# Substitutions in a minibinder against ribosome-binding factor A

The target was ribosome-binding factor A from Eubacteriales.

Target sequence: MANYRGGRINEEVRREISVIIRDEIKDPRMTAMVSITAVKVTKDLRYAKVFVSIFGKNEDEKNETFAALKSASGYIRKEIGQRINLRNTPQILFELDDSISYSMKIEELIEKAKEK

Starting binder sequence: SLYEEIANFFGIPVDILKEAVESGNYQELVNQMRENKDKEVEEKRELFKKAGEGTEELMEMVEELLNKNFQFDTYNLFRIIKKLQ

In silico complex, binder last:
């Protein structure tokens, strides 16, 4: 019954975590918009590194939302273990991916430079 | 000011940015950007090593992203500088 689609594990974990983050975390610090940009599950299934972009009004909101995600990692691990049939349920490790915010700021700076 | 905003965003001293814009001498700018990137790569490598067993694939992924970010930053900073000149 083992699933030999190793690359699909990353996508299944990504989809389930997206649902959990969107609908199921009740922490009041979850105020910013969160998007998962990549998931990498290690071959031994011990860890899932989850890269997230967070779009808040300011750095404080972003940091509070990220703290809420980290505090929810045990809950998310539990839910993943119930929803995906894996031989071992990975620990969830969140990492900020600022690439989208960063690109948007670069575009803003280019526009400002053009207007000089 | 816009110079300070750009300099702060890319993590470079504003006087190094101004020198690049005003003179076209980019040597210190390039040196500073390489230094910033090397520091970030090393910091992330240390964090991933401390995460323990099974992180080899994650270290490779993050290092590749940081290298792409450096190239992206270099390209876009020079685009901005060209608009200021």
């Amino acid at each position: 019954m083992a699933n030999y689609r190793g690359g699909r594990i990353n996508e299944e974990v990504r989809r389930e975590i997206s649902v959990i983050i969107r609908d199921e975390i009740k922490d009041p610090r979850m105020t910013a918009m969160v998007s998962i940009t990549a998931v990498k599950v290690t071959k031994d299934l011990r860890y899932a590194k989850v890269f997230v972009s967070i779009f808040g009004k300011n750095e404080d909101e972003k940091n509070e939302t990220f703290a809420a995600l980290k505090s929810a990692s045990g809950y998310i691990r539990k839910e993943i273990g119930q929803r995906i049939n894996l031989r071992n349920t990975p620990q969830i490790l969140f990492e900020l991916d600022d690439s989208i915010s960063y690109s948007m700021k670069i575009e803003e700076l280019i526009e400002k430079a053009k207007e000089k | 000011s816009l110079y300070e905003e750009i300099a702060n965003f890319f993590g470079i001293p504003v006087d190094i940015l101004k020198e690049a814009v005003e003179s076209g001498n980019y040597q210190e700018l390039v040196n500073q950007m390489r230094e910033n990137k090397d520091k970030e790569v090393e910091e992330k490598r240390e964090l991933f090593k401390k995460a323990g067993e099974g992180t080899e694939e994650l270290m490779e992924m993050v290092e590749e992203l940081l290298n792409k970010n450096f190239q992206f930053d270099t390209y876009n900073l020079f685009r901005i500088i060209k608009k200021l000149q």

All structures and effects on binding described here were computed, not measured.

## Trial 1: L2D+F9E

With L2D+F9E, predicted affinity fell far below that of the starting design, the initial reference. In binder helix 1, Leu2 had rested against target Lys112 and Lys116, and Phe9 against target Tyr102, Lys105, Ile106 and Leu109. The variant could not be placed reliably. Despite the nearby lysines, carboxylates probably made poor replacements for this nonpolar packing, though neither substitution was tested alone.

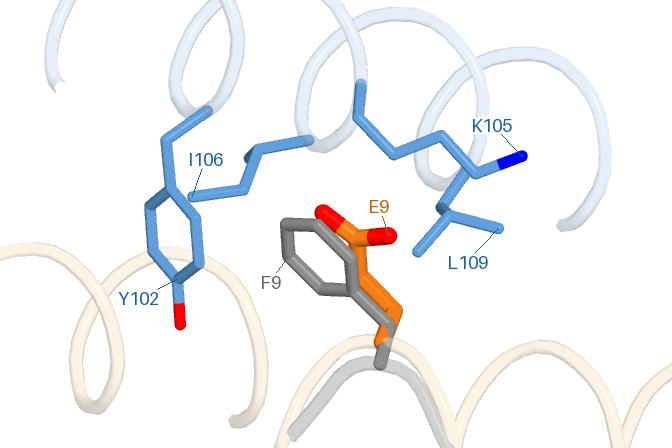
F9E overlaid on the reference pose, with the old side chain in gray, the new one in orange and target Tyr102, Lys105, Ile106 and Leu109 in blue. Here and below, any dashes link polar atoms that lie close in one sampled model; the discussion ignores those that don't recur across predictions.

## Trial 2: F9I+F10M

F9I+F10M gave a far poorer predicted binder. It removed the binder's Phe9 ring along with that of neighboring Phe10, which had only grazed target Ile106 and Leu109. No dependable binding mode emerged. Both replacements were hydrophobic, suggesting that ring size or shape mattered at one or both positions.

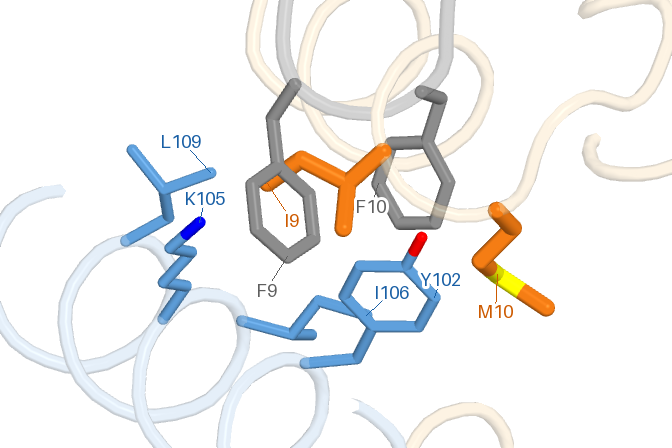
F9I+F10M beside target Tyr102, Lys105, Ile106 and Leu109.

## Trial 3: L58A+F72W

L58A+F72W left predicted affinity about level and was not kept. In binder helix 4, Leu58 had lain against target Lys40, Thr42 and Lys49, whereas alanine scarcely reached Thr42. Trp72 exchanged the phenylalanine's contact with target Ile106 for a backbone hydrogen bond to Tyr102. Packing also shifted elsewhere, so gains and losses may have canceled.

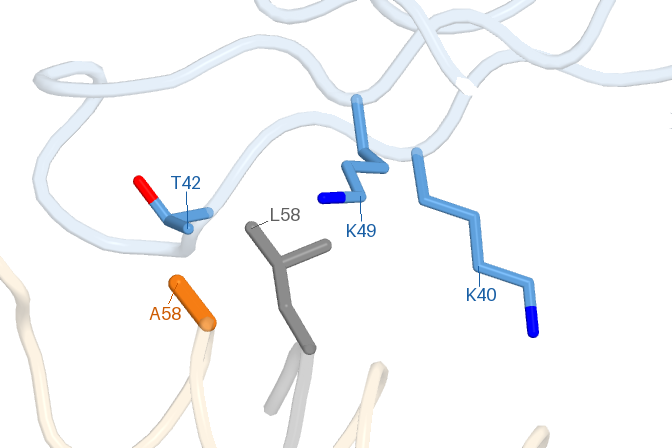
L58A with target Lys40, Thr42 and Lys49.

## Trial 4: L2S+L58M

The L2S+L58M variant was much less likely to bind, by the model. The binder's leucines had touched separate target regions, Leu2 the helix at Lys112 and Lys116, and Leu58 the area around strand residues Lys40 and Lys49. Small, polar serine may have given up useful packing, but the modelled complex was too uncertain to assign blame.

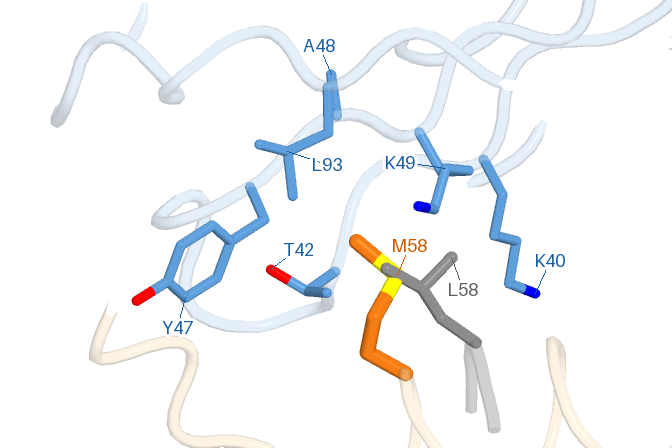
L58M among target Lys40, Thr42, Tyr47, Lys49 and Leu93.

## Trial 5: E5I

E5I lowered predicted affinity. Binder Glu5 in helix 1 had formed salt bridges with target Lys105 and Lys112 and leaned on Leu109, although it also lay near the like-charged Glu108. The variant had no trustworthy placement. Isoleucine cannot pair with lysines, and its extra nonpolar surface apparently did not compensate.

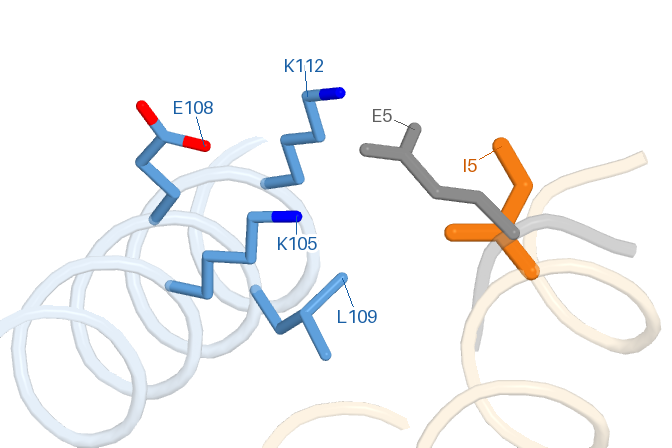
E5I near target Lys105, Glu108, Leu109 and Lys112.

## Trial 6: F10L

F10L alone made the design a far poorer predicted binder. Binder Phe10 had made only marginal contact with target Ile106 and Leu109, and the variant's position was unresolved, so the contacts did not explain a loss this large. The ring may have helped hold helix 1 in place within the binder.

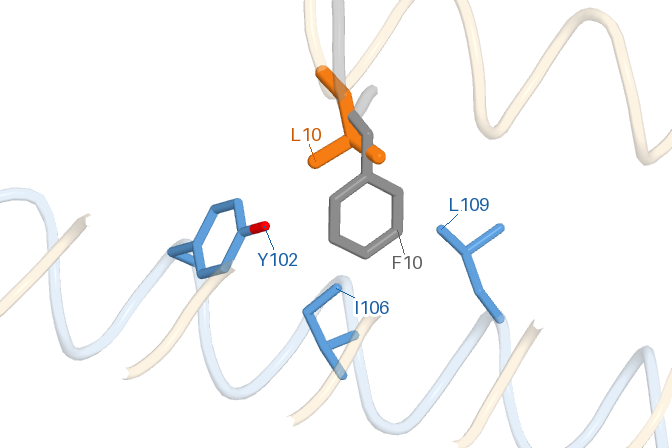
F10L with target Tyr102, Ile106 and Leu109.

## Trial 7: F72R+K83A

With F72R+K83A, predicted affinity rose, and the variant became the reference. In binder helix 4, Arg72 lay against target Tyr102, whereas phenylalanine had touched Ile106. Ala83 kept the lysine's contact with target Ala113 but no longer reached Lys114, possibly easing repulsion between positive charges. Binder Asn76 also gained a hydrogen bond to target Tyr102. Either substitution could have been responsible.

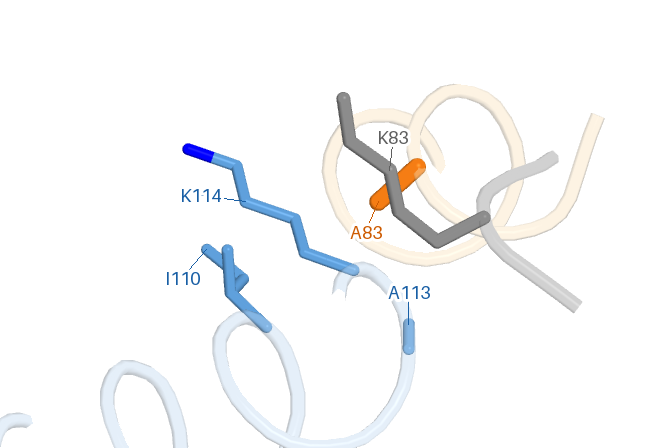
K83A beside target Ile110, Ala113 and Lys114.

## Trial 8: F9E+N76W

F9E+N76W was a poorer predicted binder than the new reference. Of the target patch covered by binder Phe9, glutamate retained only Leu109. Binder Trp76 spread over target Tyr102, Ile106 and Ile110 but gave up the asparagine's hydrogen bond to Tyr102. Losing the ring, the bond or both probably outweighed the added packing.

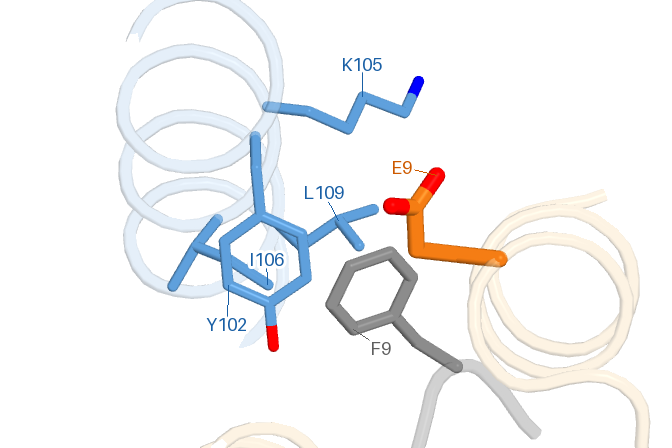
F9E facing target Tyr102, Lys105, Ile106 and Leu109.

## Trial 9: L65D

L65D raised predicted affinity sharply and was carried into the reference. Leu65 in binder helix 4 had merely brushed target Phe51, while aspartate formed salt bridges with Lys40 and Lys49 on the target's strands. Binder Gly54 gained a backbone hydrogen bond to target Tyr47, and binder Leu58 settled against target Thr42 and Lys49. A polar side chain seemed to suit this lysine-rich surface much better than an underused leucine.

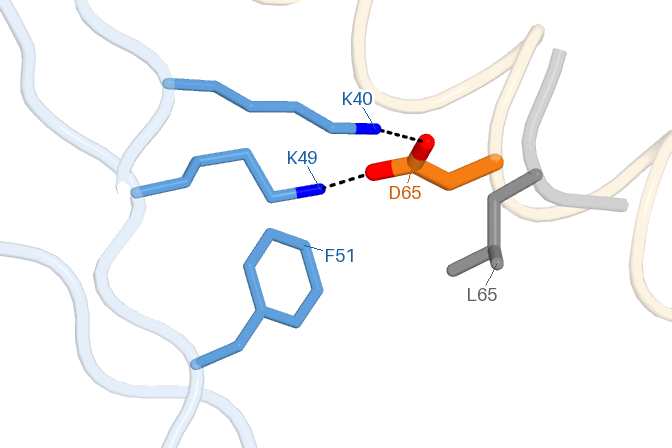
L65D with target Lys40, Lys49 and Phe51.

## Trial 10: L2V+L84P

After L2V+L84P, the design was about as likely to bind, by the model, and the reference stood. Binder Val2 kept contact with target Lys112 but lost Ala113. Binder Pro84 touched target Ala113, as leucine had, and added Lys116. Proline usually disrupts helices, but presumably cost little so near the chain's end.

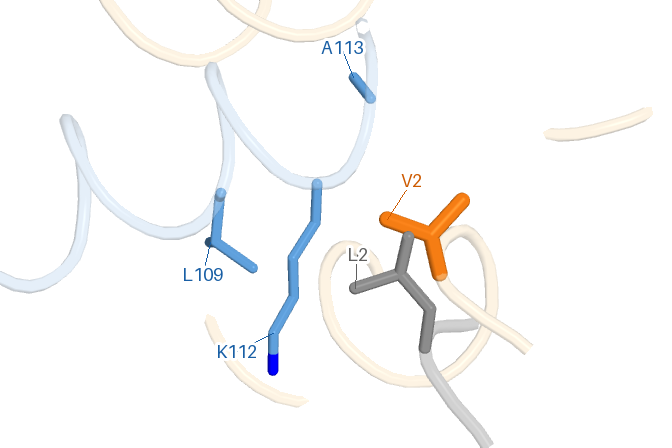
L2V near target Leu109, Lys112 and Ala113.

## Trial 11: F9Y+L84Y

F9Y+L84Y made no clear difference to predicted affinity and was set aside. Binder Tyr9 stayed against target Tyr102 and Lys105 but lost Ile106 and Leu109, while binder Tyr84 reached target Lys116 as well as Ala113. Retaining an aromatic ring at position 9 may have sufficed, although Tyr84 could have masked a loss.

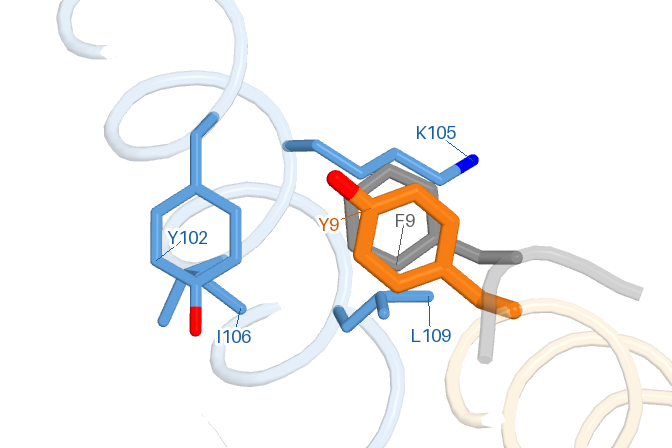
F9Y beside target Tyr102, Lys105, Ile106 and Leu109.

## Trial 12: R72H

R72H produced a comparable predicted binder, so arginine stayed. In the current reference, binder Arg72 formed a salt bridge with target Asp98 and rested on Tyr102, whereas histidine only skimmed Tyr102. The arginine's particular contacts therefore appeared to contribute little.

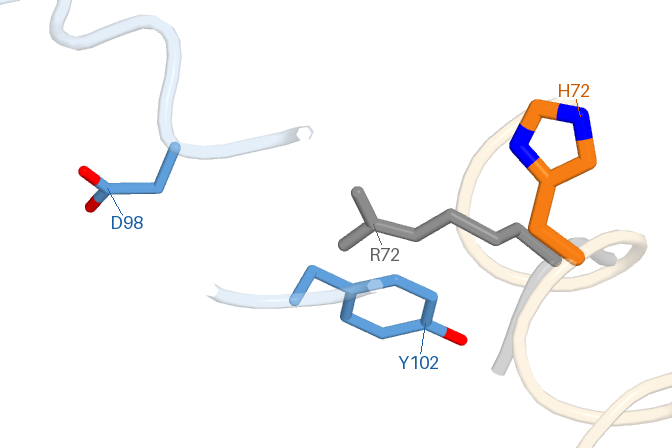
R72H with target Asp98 and Tyr102.

## Trial 13: E5R+G54E

With E5R+G54E, predicted affinity held roughly steady and the reference was unchanged. Binder Arg5 traded the salt bridges to target Lys105 and Lys112 for one to Glu108, while sitting near the like-charged Lys105. This target helix offered partners for either charge, which may explain why arginine was tolerated where isoleucine had not been. In the binder loop, Glu54 lost glycine's backbone hydrogen bond to target Tyr47 and found no lasting replacement.

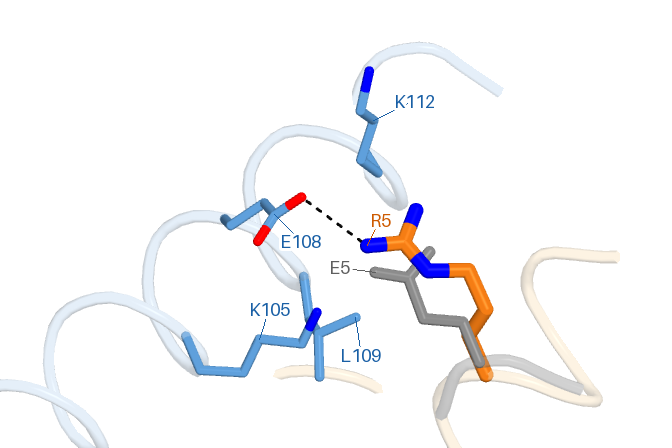
E5R among target Lys105, Glu108, Leu109 and Lys112.

## Trial 14: E53T+E57D

E53T+E57D yielded a better predicted binder, which became the reference. In the binder loop, Thr53 largely withdrew from target Tyr47, against which glutamate had lain. In helix 4, Asp57 kept the contact with target Thr42, packed against Asp44 and hydrogen-bonded to its backbone. The shorter acid may have fitted this target loop better despite remaining near Asp44's negative charge, but its effect was not separated from that of Thr53.

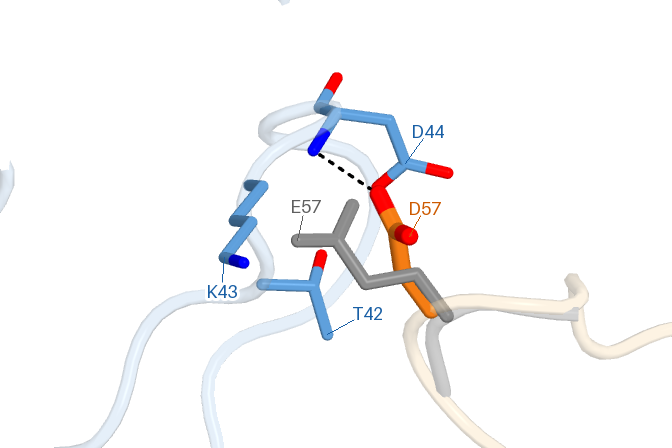
E57D beside target Thr42, Lys43 and Asp44.

## Trial 15: G54W+R79N

G54W+R79N had little effect on predicted affinity and was not adopted. Binder Trp54 made no persistent target contact, but binder Thr53 took over backbone hydrogen bonding to target Tyr47. In helix 4, Asn79 lost the arginine's salt bridge to target Glu107 and most of its contact with Ile110, suggesting that these were dispensable or offset.

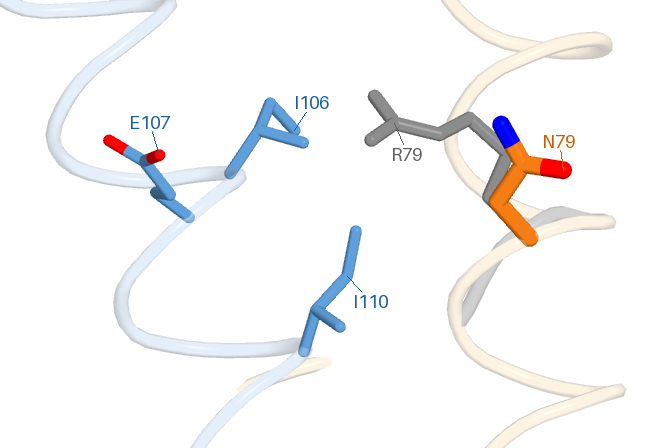
R79N with target Ile106, Glu107 and Ile110.

## Trial 16: D65Q

The D65Q variant was about as likely to bind as the reference, by the model, and aspartate was retained. Binder Gln65 lost the salt bridges to target Lys40 and Lys49 and only grazed Phe51, much as leucine once had. The large gain from L65D may thus have owed more to replacing leucine with a polar residue than to charge pairing.

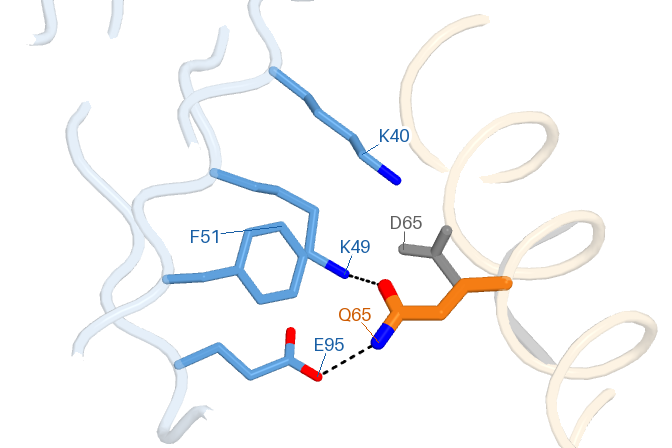
D65Q near target Lys40, Lys49, Phe51 and Glu95.

## Trial 17: L58F+I80F

With L58F+I80F, predicted affinity fell. Binder Phe58 added target Lys49 to the leucine's contacts with Thr42, Tyr47 and Leu93, and binder Phe80 reached target Ile106 and Ile110 as well as Leu109. However, binder Glu5 lost its salt bridge to target Lys105, and binder Ile6 left target Leu109. Extra bulk on helix 4 may have unsettled the fit of helix 1.

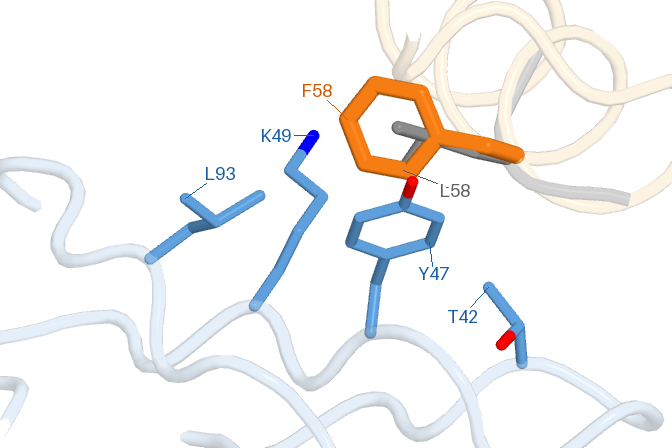
L58F among target Thr42, Tyr47, Lys49 and Leu93.

## The final design: E53T+E57D+L65D+F72R+K83A

The best design overall was the reference from trial 14, a far better predicted binder than the start, with a confidently modelled interface.

Final binder sequence: SLYEEIANFFGIPVDILKEAVESGNYQELVNQMRENKDKEVEEKRELFKKAGTGTEDLMEMVEEDLNKNFQRDTYNLFRIIKALQ

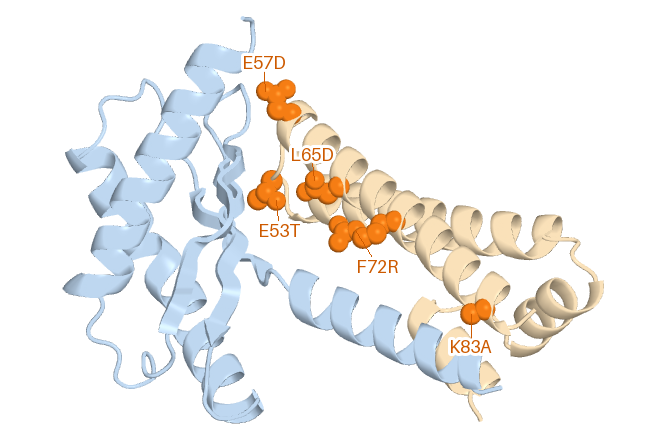
The final complex, with the target in pale blue, the binder in pale orange and side chains that differ from the start as orange spheres.

## What the predictions favored

Against the target helix from Tyr102 to Lys116, the predictions favored nonpolar packing from binder helix 1: leucine or valine at position 2, Ile6, an aromatic ring at 9 and phenylalanine at 10, alongside a charged residue at 5. Binder helix 4 supplied hydrogen bonds from Asp73 and Asn76 to target Tyr102, and did well with arginine or histidine at 72 combined with alanine at 83.

Against the target's strands and adjoining loop, they favored a polar residue, aspartate or glutamine, at binder position 65, and Thr53 together with Asp57, while Leu58 and Met61 provided packing. Binder positions 54, 79 and 84 appeared tolerant.

The predictions argued against isoleucine at binder position 5 and leucine at 10 or 65. On the evidence of paired substitutions only, they also disfavored a polar residue at 2, a nonaromatic residue at 9, and bulky rings at both 58 and 80.